A binder for this site on the PRC-barrel domain-containing protein from Natronoarchaeum has to cover strands rich in glycine, valine and isoleucine while accommodating the arginines and glutamate beside them. The chemical problem is to bury small nonpolar groups without leaving charges or backbone polar groups stripped of water and unpartnered.

Target sequence: MSSLSDAVGSIVVDAAGDRVGVVTDSDGDRLFVRPEPGALDAVASKFGWMEARRDAYPLAPEHVATAGGGTVRLRE

Starting nanobody (VHH): EVQLVESGGGLVQAGGSLRLSCVASGITIGSHALAWYRQPPGNERDWVATIFSGIPILADSVKGRFTVSRDNAKNTLYLQMNSLEPEDTATYYCWDHDTDIWGQGTLVTVSS

Predicted complex (target, then binder):
Amino acid sequence: MSSLSDAVGSIVVDAAGDRVGVVTDSDGDRLFVRPEPGALDAVASKFGWMEARRDAYPLAPEHVATAGGGTVRLRE
Amino acid sequence: EVQLVESGGGLVQAGGSLRLSCVASGITIGSHALAWYRQPPGNERDWVATIFSGIPILADSVKGRFTVSRDNAKNTLYLQMNSLEPEDTATYYCWDHDTDIWGQGTLVTVSS
């Protein structure tokens, strides 16, 4: 049983612990993240978030280092 | 000691409005990531809304009906709930991500 829906609402942080955005939804296979405006440039190329008009960007679980306690930490 | 105290819950008819407050003490919330969650009867907590860096973000199920805001002078997080539906019935909790502290919750009941 997948627990991806449990991550909805979590704050996304990069490997250094800097806040990147918030998980707004999941589709069972991926999370969707609304990035903090200042964080988008730092992470966009790493995760393929190149389309400027999206409210939320897909994040594959492979990019997640840890999840829990309301925080999703990304891999470096 | 750090505390979050929710208030403003109650019984309301469908289509009505309520404003929830979450007053913080022991911390200054101005830069913190703050969120509202809700727990419907017999179900798990669901995310409702988050505010951080001044940016409000709402769950799709409440987008357009709810608004989250913060008043730093009062050290208070708000949830304005409009066009309430019976499915919004839940205990509403505020949460401070930065300290991992939850409030005790305030019950909202929406009657049809």
């Amino acid at each position: 049983m997948s627990s991806l829906s449990d991550a909805v609402g979590s704050i996304v942080v990069d490997a250094a612990g800097d806040r990147v955005g918030v998980v707004t939804d999941s589709d069972g296979d991926r999370l969707f993240v609304r990035p903090e405006p200042g964080a988008l440039d730092a992470v966009a190329s790493k995760f393929g978030w190149m389309e400027a008009r999206r409210d939320a960007y897909p994040l594959a679980p492979e990019h997640v280092a840890t999840a829990g306690g309301g925080t999703v930490r990304l891999r470096e | 000691e750090v505390q979050l105290v929710e208030s403003g819950g109650g019984l309301v008819q469908a289509g009505g409005s309520l404003r929830l407050s979450c007053v913080a003490s022991g911390i200054t919330i101005g830069s913190h990531a703050l969120a509202w969650y809700r727990q419907p009867p017999g179900n798990e907590r669901d995310w409702v809304a988050t505010i951080f860096s001044g940016i409000p973000i709402l769950a799709d199920s409440v987008k357009g009906r709810f608004t989250v805001s913060r008043d730093n002078a009062k050290n208070t997080l708000y949830l304005q709930m409009n066009s309430l539906e019976p499915e919004d019935t839940a205990t509403y909790y505020c949460w401070d991500h930065d300290t991992d502290i939850w409030g005790q919750g305030t019950l909202v009941t929406v009657s049809s």

Numbering runs sequentially along each chain and follows no antibody scheme. All structures and outcomes here are computed predictions, and none has been measured.

In the starting model, the binder's CDR2 lies across target I11, G21, V22, R34, E36 and P37. CDR3 reaches target I11, R19, G70 and T71, while framework W47 covers target V8, G9 and T24. Each trial modifies the best design so far, called the template, and is compared with it.

Trial 1, H97N, scores below the template. In CDR3, H97 rests against target I11 and hydrogen-bonds to target T71, whereas the variant cannot be placed reliably. Asparagine can also hydrogen-bond, but probably lacks the reach and ring surface to do both jobs.

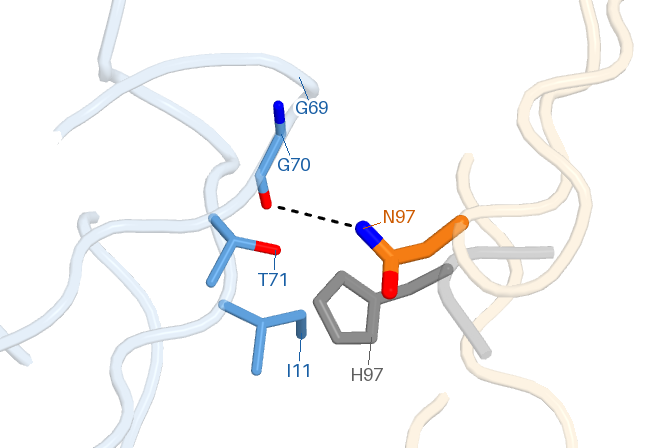
H97N beside target I11, G70 and T71, with the old side chain gray, the new one orange and target residues blue. Here and below, any dashes link polar atoms that lie close in one sampled model; some don't hold up in repeat predictions, and the text doesn't count them.

Trial 2, T50D/I55H, is expected to reduce affinity sharply. In the template's CDR2, T50 grazes target G9 and V22, and I55 leans on target P37. The variant has no dependable pose. Burying aspartate against an uncharged surface could be costly, though its effect cannot be separated from the histidine's.

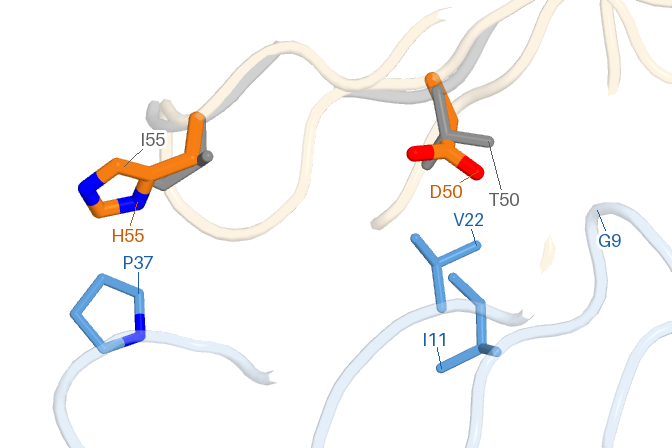
T50D/I55H laid onto the template's pose, with target G9, I11, V22 and P37.

With F52N/D100P, trial 3 scores below the template. F52 spreads its ring over target I11, G21, V22 and E36, while D100 in CDR3 only brushes target G69. The new binding mode is uncertain. Asparagine may give up useful nonpolar coverage, or proline may distort CDR3.

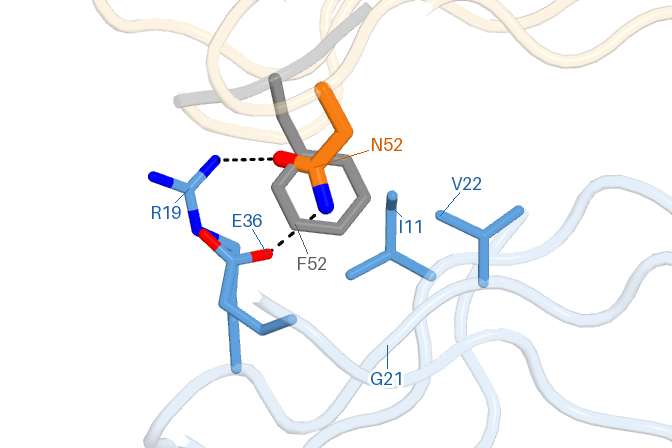
F52N with target I11, G21, V22 and E36.

Trial 4, W95L, scores about level with the template and is not kept. W95 in CDR3 lies against target G70, where the absence of a side chain exposes the backbone. Leucine makes no lasting contact. Binder H97 now meets G70 but loses its hydrogen bond to target T71, and binder A33 leaves target I11. The tryptophan appears replaceable, although these contacts do not explain the tie.

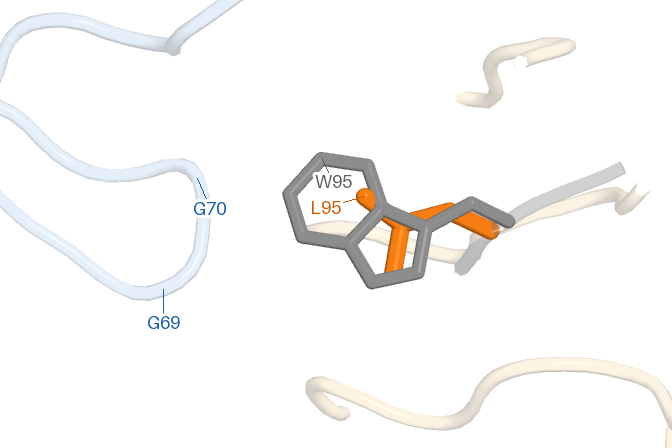
W95L with target G69 and G70.

In trial 5, F52L/S53R/P56V/I57T leaves predicted affinity about unchanged, so the template stays. L52 touches target R19 and E36, giving up the phenylalanine's hold on I11, G21 and V22. R53 replaces serine's hydrogen bond to target E36 with a salt bridge, but sits near the like charge of R19. T57 keeps target R34 and loses V22, while binder position 56 still only skims R34. Gains and losses may cancel.

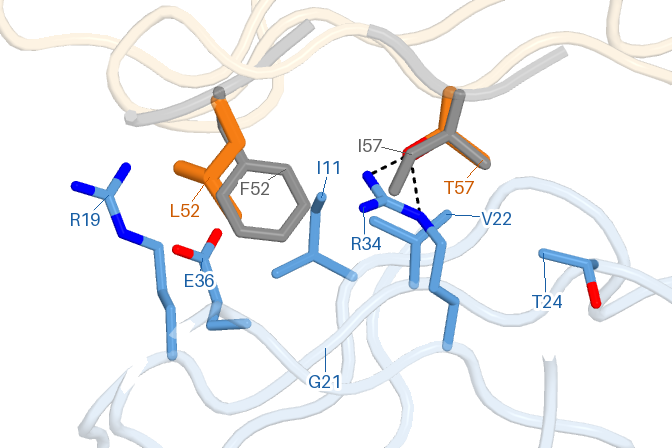
F52L/I57T with target I11, R19, V22, R34 and E36.

Trial 6, S53I/I55T/W95F/D98H, scores far below the template. It replaces the side chains that hydrogen-bond to target E36, cover target P37 and G70, and form a salt bridge with target R19. No reliable complex emerges. Losing the polar partners for the target's charges is a plausible cause, but no substitution is isolated.

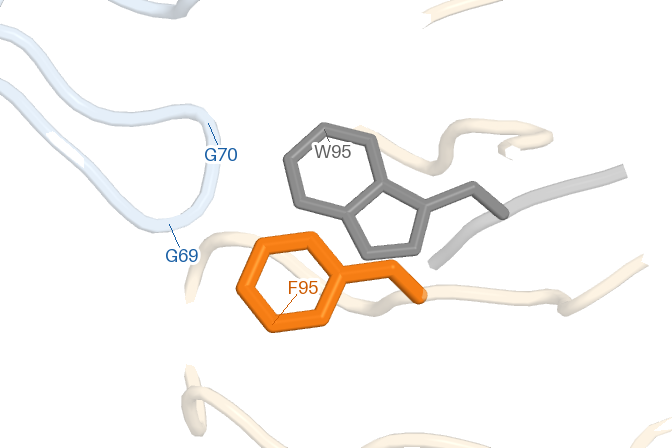
W95F with target G69 and G70.

W95S, in trial 7, is expected to reduce affinity. The ring on target G70 is gone, and the binder's placement becomes uncertain. Since leucine is tolerated here, the position seems to need hydrophobic bulk more than tryptophan specifically.

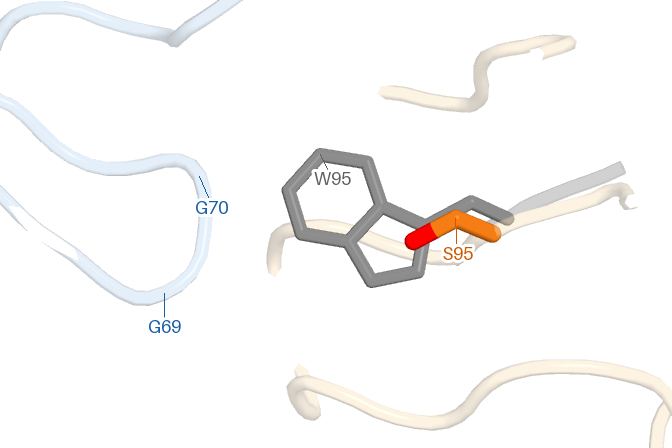
W95S with target G69 and G70.

Trial 8 makes H97A and scores below the template. Alanine cannot supply histidine's hydrogen bond to target T71 and offers much less surface to target I11. As with asparagine, no trustworthy pose results, which suggests that the imidazole ring matters.

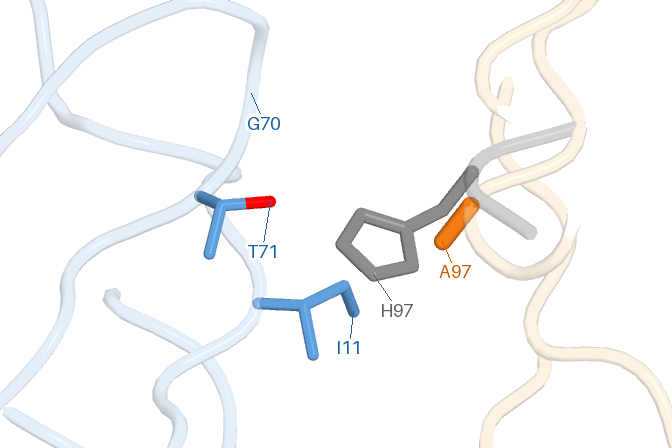
H97A with target I11, G70 and T71.

Trial 9, S31D/F52L/S53Y/I55V, scores above the template and replaces it. D31 in CDR1 keeps the backbone hydrogen bond to target R19, and its negative charge may suit that neighbour. L52 settles on target R19 and G21, a smaller footprint than phenylalanine's. Y53 trades serine's hydrogen bond to target E36 for packing against R19 and E36, while the shorter V55 hardly reaches target P37.

Elsewhere, binder A33 gains contact with target R19, and binder W47 and T50 close onto target V22. Fuller packing around those target residues may explain the gain, but the credit belongs to the set.

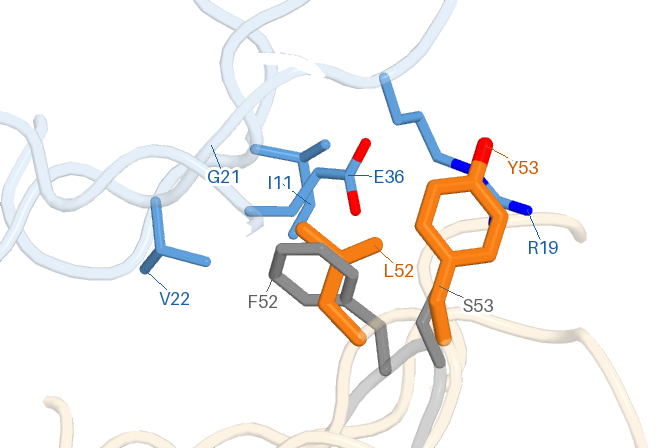
F52L/S53Y with target I11, R19, G21, V22 and E36.

For trial 10, D31S/T50S/I57A/D98S, a large reduction in affinity is expected. The substitutions trim T50 and I57, which both cover target V22, with I57 also meeting target R34. They also remove D98's salt bridge to target R19 and the charge of D31, whose backbone bonds to the same arginine. Without a credible pose, lost packing and lost charge both remain possible causes.

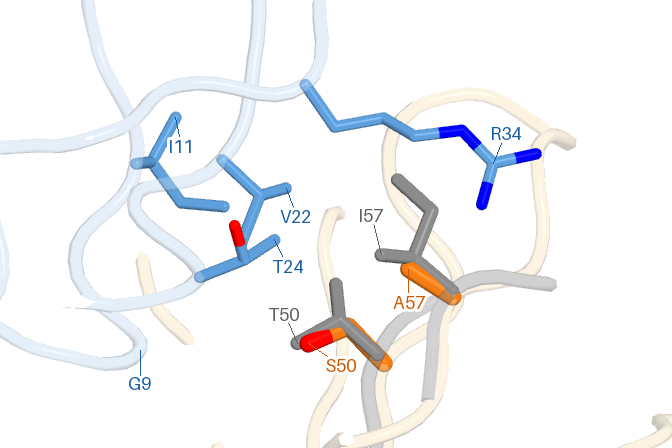
T50S/I57A laid onto the template's pose, with target G9, V22, T24 and R34.

Trial 11, A33Y/I57L, scores far below the template. A33 in CDR1 fits against target I11 and R19, and I57 against target V22 and R34, but the variant finds no convincing placement. Tyrosine may be too large for the alanine's space, and leucine's different branching could also fit poorly.

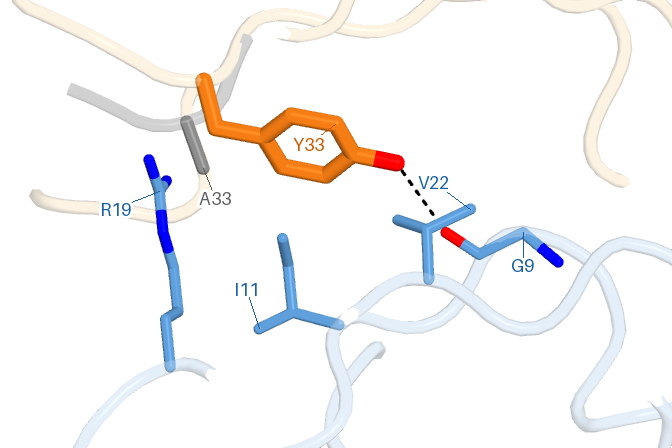
A33Y with target G9, I11, R19 and V22.

P56Y/I57V, in trial 12, is expected to enhance affinity and becomes the template. P56 only skims target R34, and Y56 has no persistent target contact. The pose shifts, however, and V57 lies on target G9, V22 and T24, where isoleucine meets V22 and R34. Binder T50 now packs against target G9 and hydrogen-bonds to its backbone, taking over that bond from framework Y37. Binder Y53 reaches target P37, binder A33 leaves target R19, and framework E44 moves away from the like charge of target D6.

The benefit seems to come from reseating the binder. Removing proline, shortening residue 57, or both could allow that.

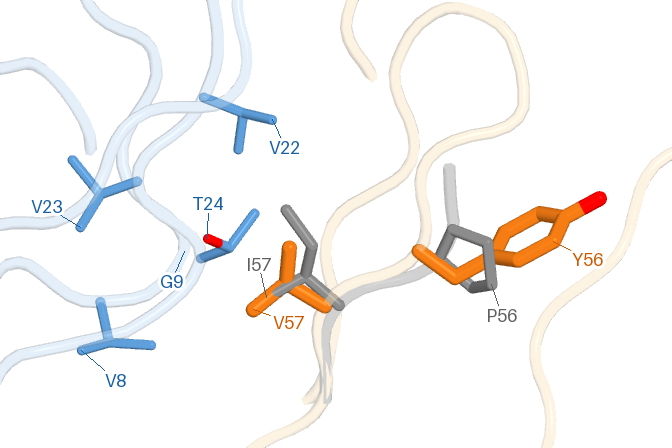
P56Y/I57V with the old binder laid onto the new pose, beside target V8, G9, V22 and T24.

Trial 13, Y53H/D98Y, scores far below the template. H53 contacts target E36 in place of tyrosine's contact with P37. Y98 still lies against target R19 but cannot form aspartate's salt bridge. Binder D31 loses its hydrogen bond to R19, and binder T50 exchanges its hold on target G9 for packing on V22. Although binder V55 gains target P37, framework D60 approaches the like charge of target D25. The polar losses probably outweigh the new packing.

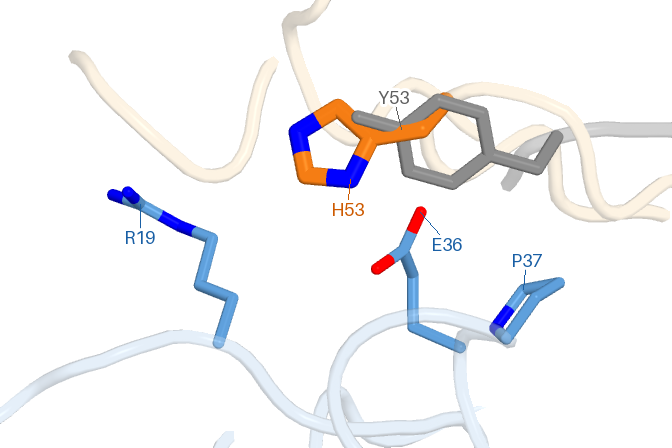
Y53H with target R19, E36 and P37.

In trial 14, V57M is expected to reduce affinity greatly. Methionine keeps target V22 and T24 but loses G9. Binder T50 also stops packing against G9, and binder V55 leaves V22. A long, flexible side chain seems to disturb the close fit that compact valine permits.

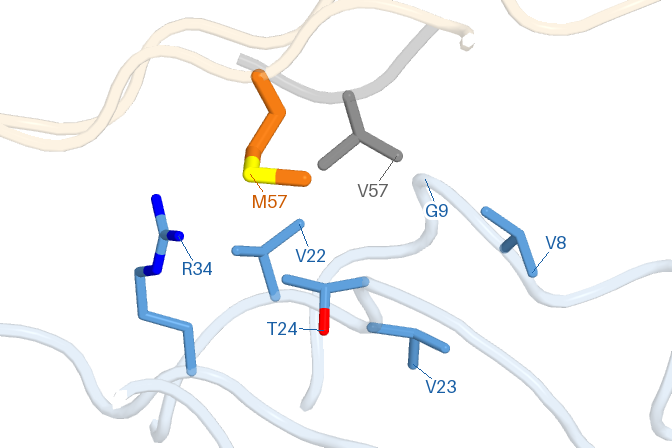
V57M with target G9, V22, T24 and R34.

Trial 15, V55I, scores above the template and is carried forward, restoring the starting residue. Both side chains touch target V22 and R34, so the contacts alone do not explain the gain. Isoleucine's extra carbon may fill the same space more completely.

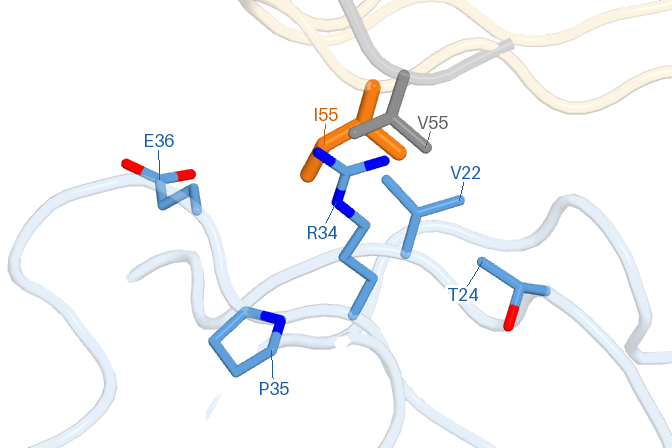
V55I with target V22, R34, P35 and E36.

With H97T, trial 16 scores far below the template. Histidine again bridges target I11 and T71, and the variant has no well-defined pose. Threonine's hydroxyl apparently cannot stand in for the longer, flat side chain, consistent with the asparagine and alanine results.

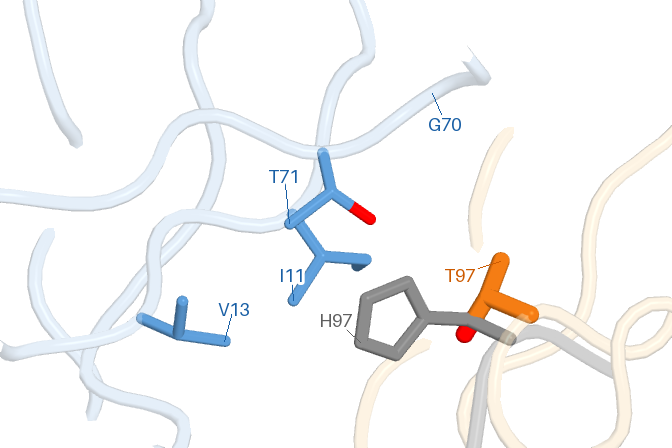
H97T with target I11, V13, G70 and T71.

The best design overall comes from trial 15 and carries S31D/F52L/S53Y/P56Y/I57V. It scores far above the starting nanobody, and its interface is predicted with confidence.

Final sequence: EVQLVESGGGLVQAGGSLRLSCVASGITIGDHALAWYRQPPGNERDWVATILYGIYVLADSVKGRFTVSRDNAKNTLYLQMNSLEPEDTATYYCWDHDTDIWGQGTLVTVSS

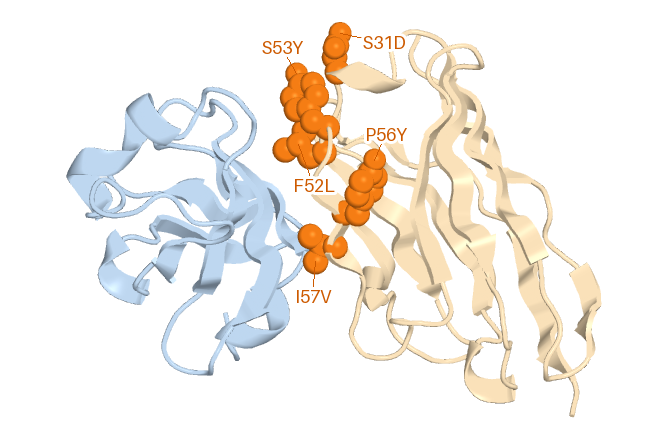
The final complex, with the target pale blue, the binder pale orange and side chains that differ from the start as orange spheres.

For this target, the predictions favor close nonpolar packing from CDR2, supported by well-placed polar groups. Binder L52 covers target G21, V22 and E36, and Y53 lays its ring on target E36 and P37, though neither substitution is tested alone. Isoleucine is preferred to valine at binder position 55, against target V22 and R34. Position 57 appears to suit a compact, beta-branched residue near target T24. Binder W47 covers target V8 and G9, and position 95 favors hydrophobic bulk near target G70.

Among the polar contacts, binder H97 on target I11 and T71 has the clearest support, since every replacement scores lower. Combined substitutions also argue for keeping binder D98 paired with target R19, D31 beside it, and binder T50 bonded to the backbone of target G9. The predictions disfavor shrinking H97, serine at binder position 95 and methionine at 57. Less certainly, they also disfavor a charge at 50, a small polar residue at 52 and a bulky ring in place of A33.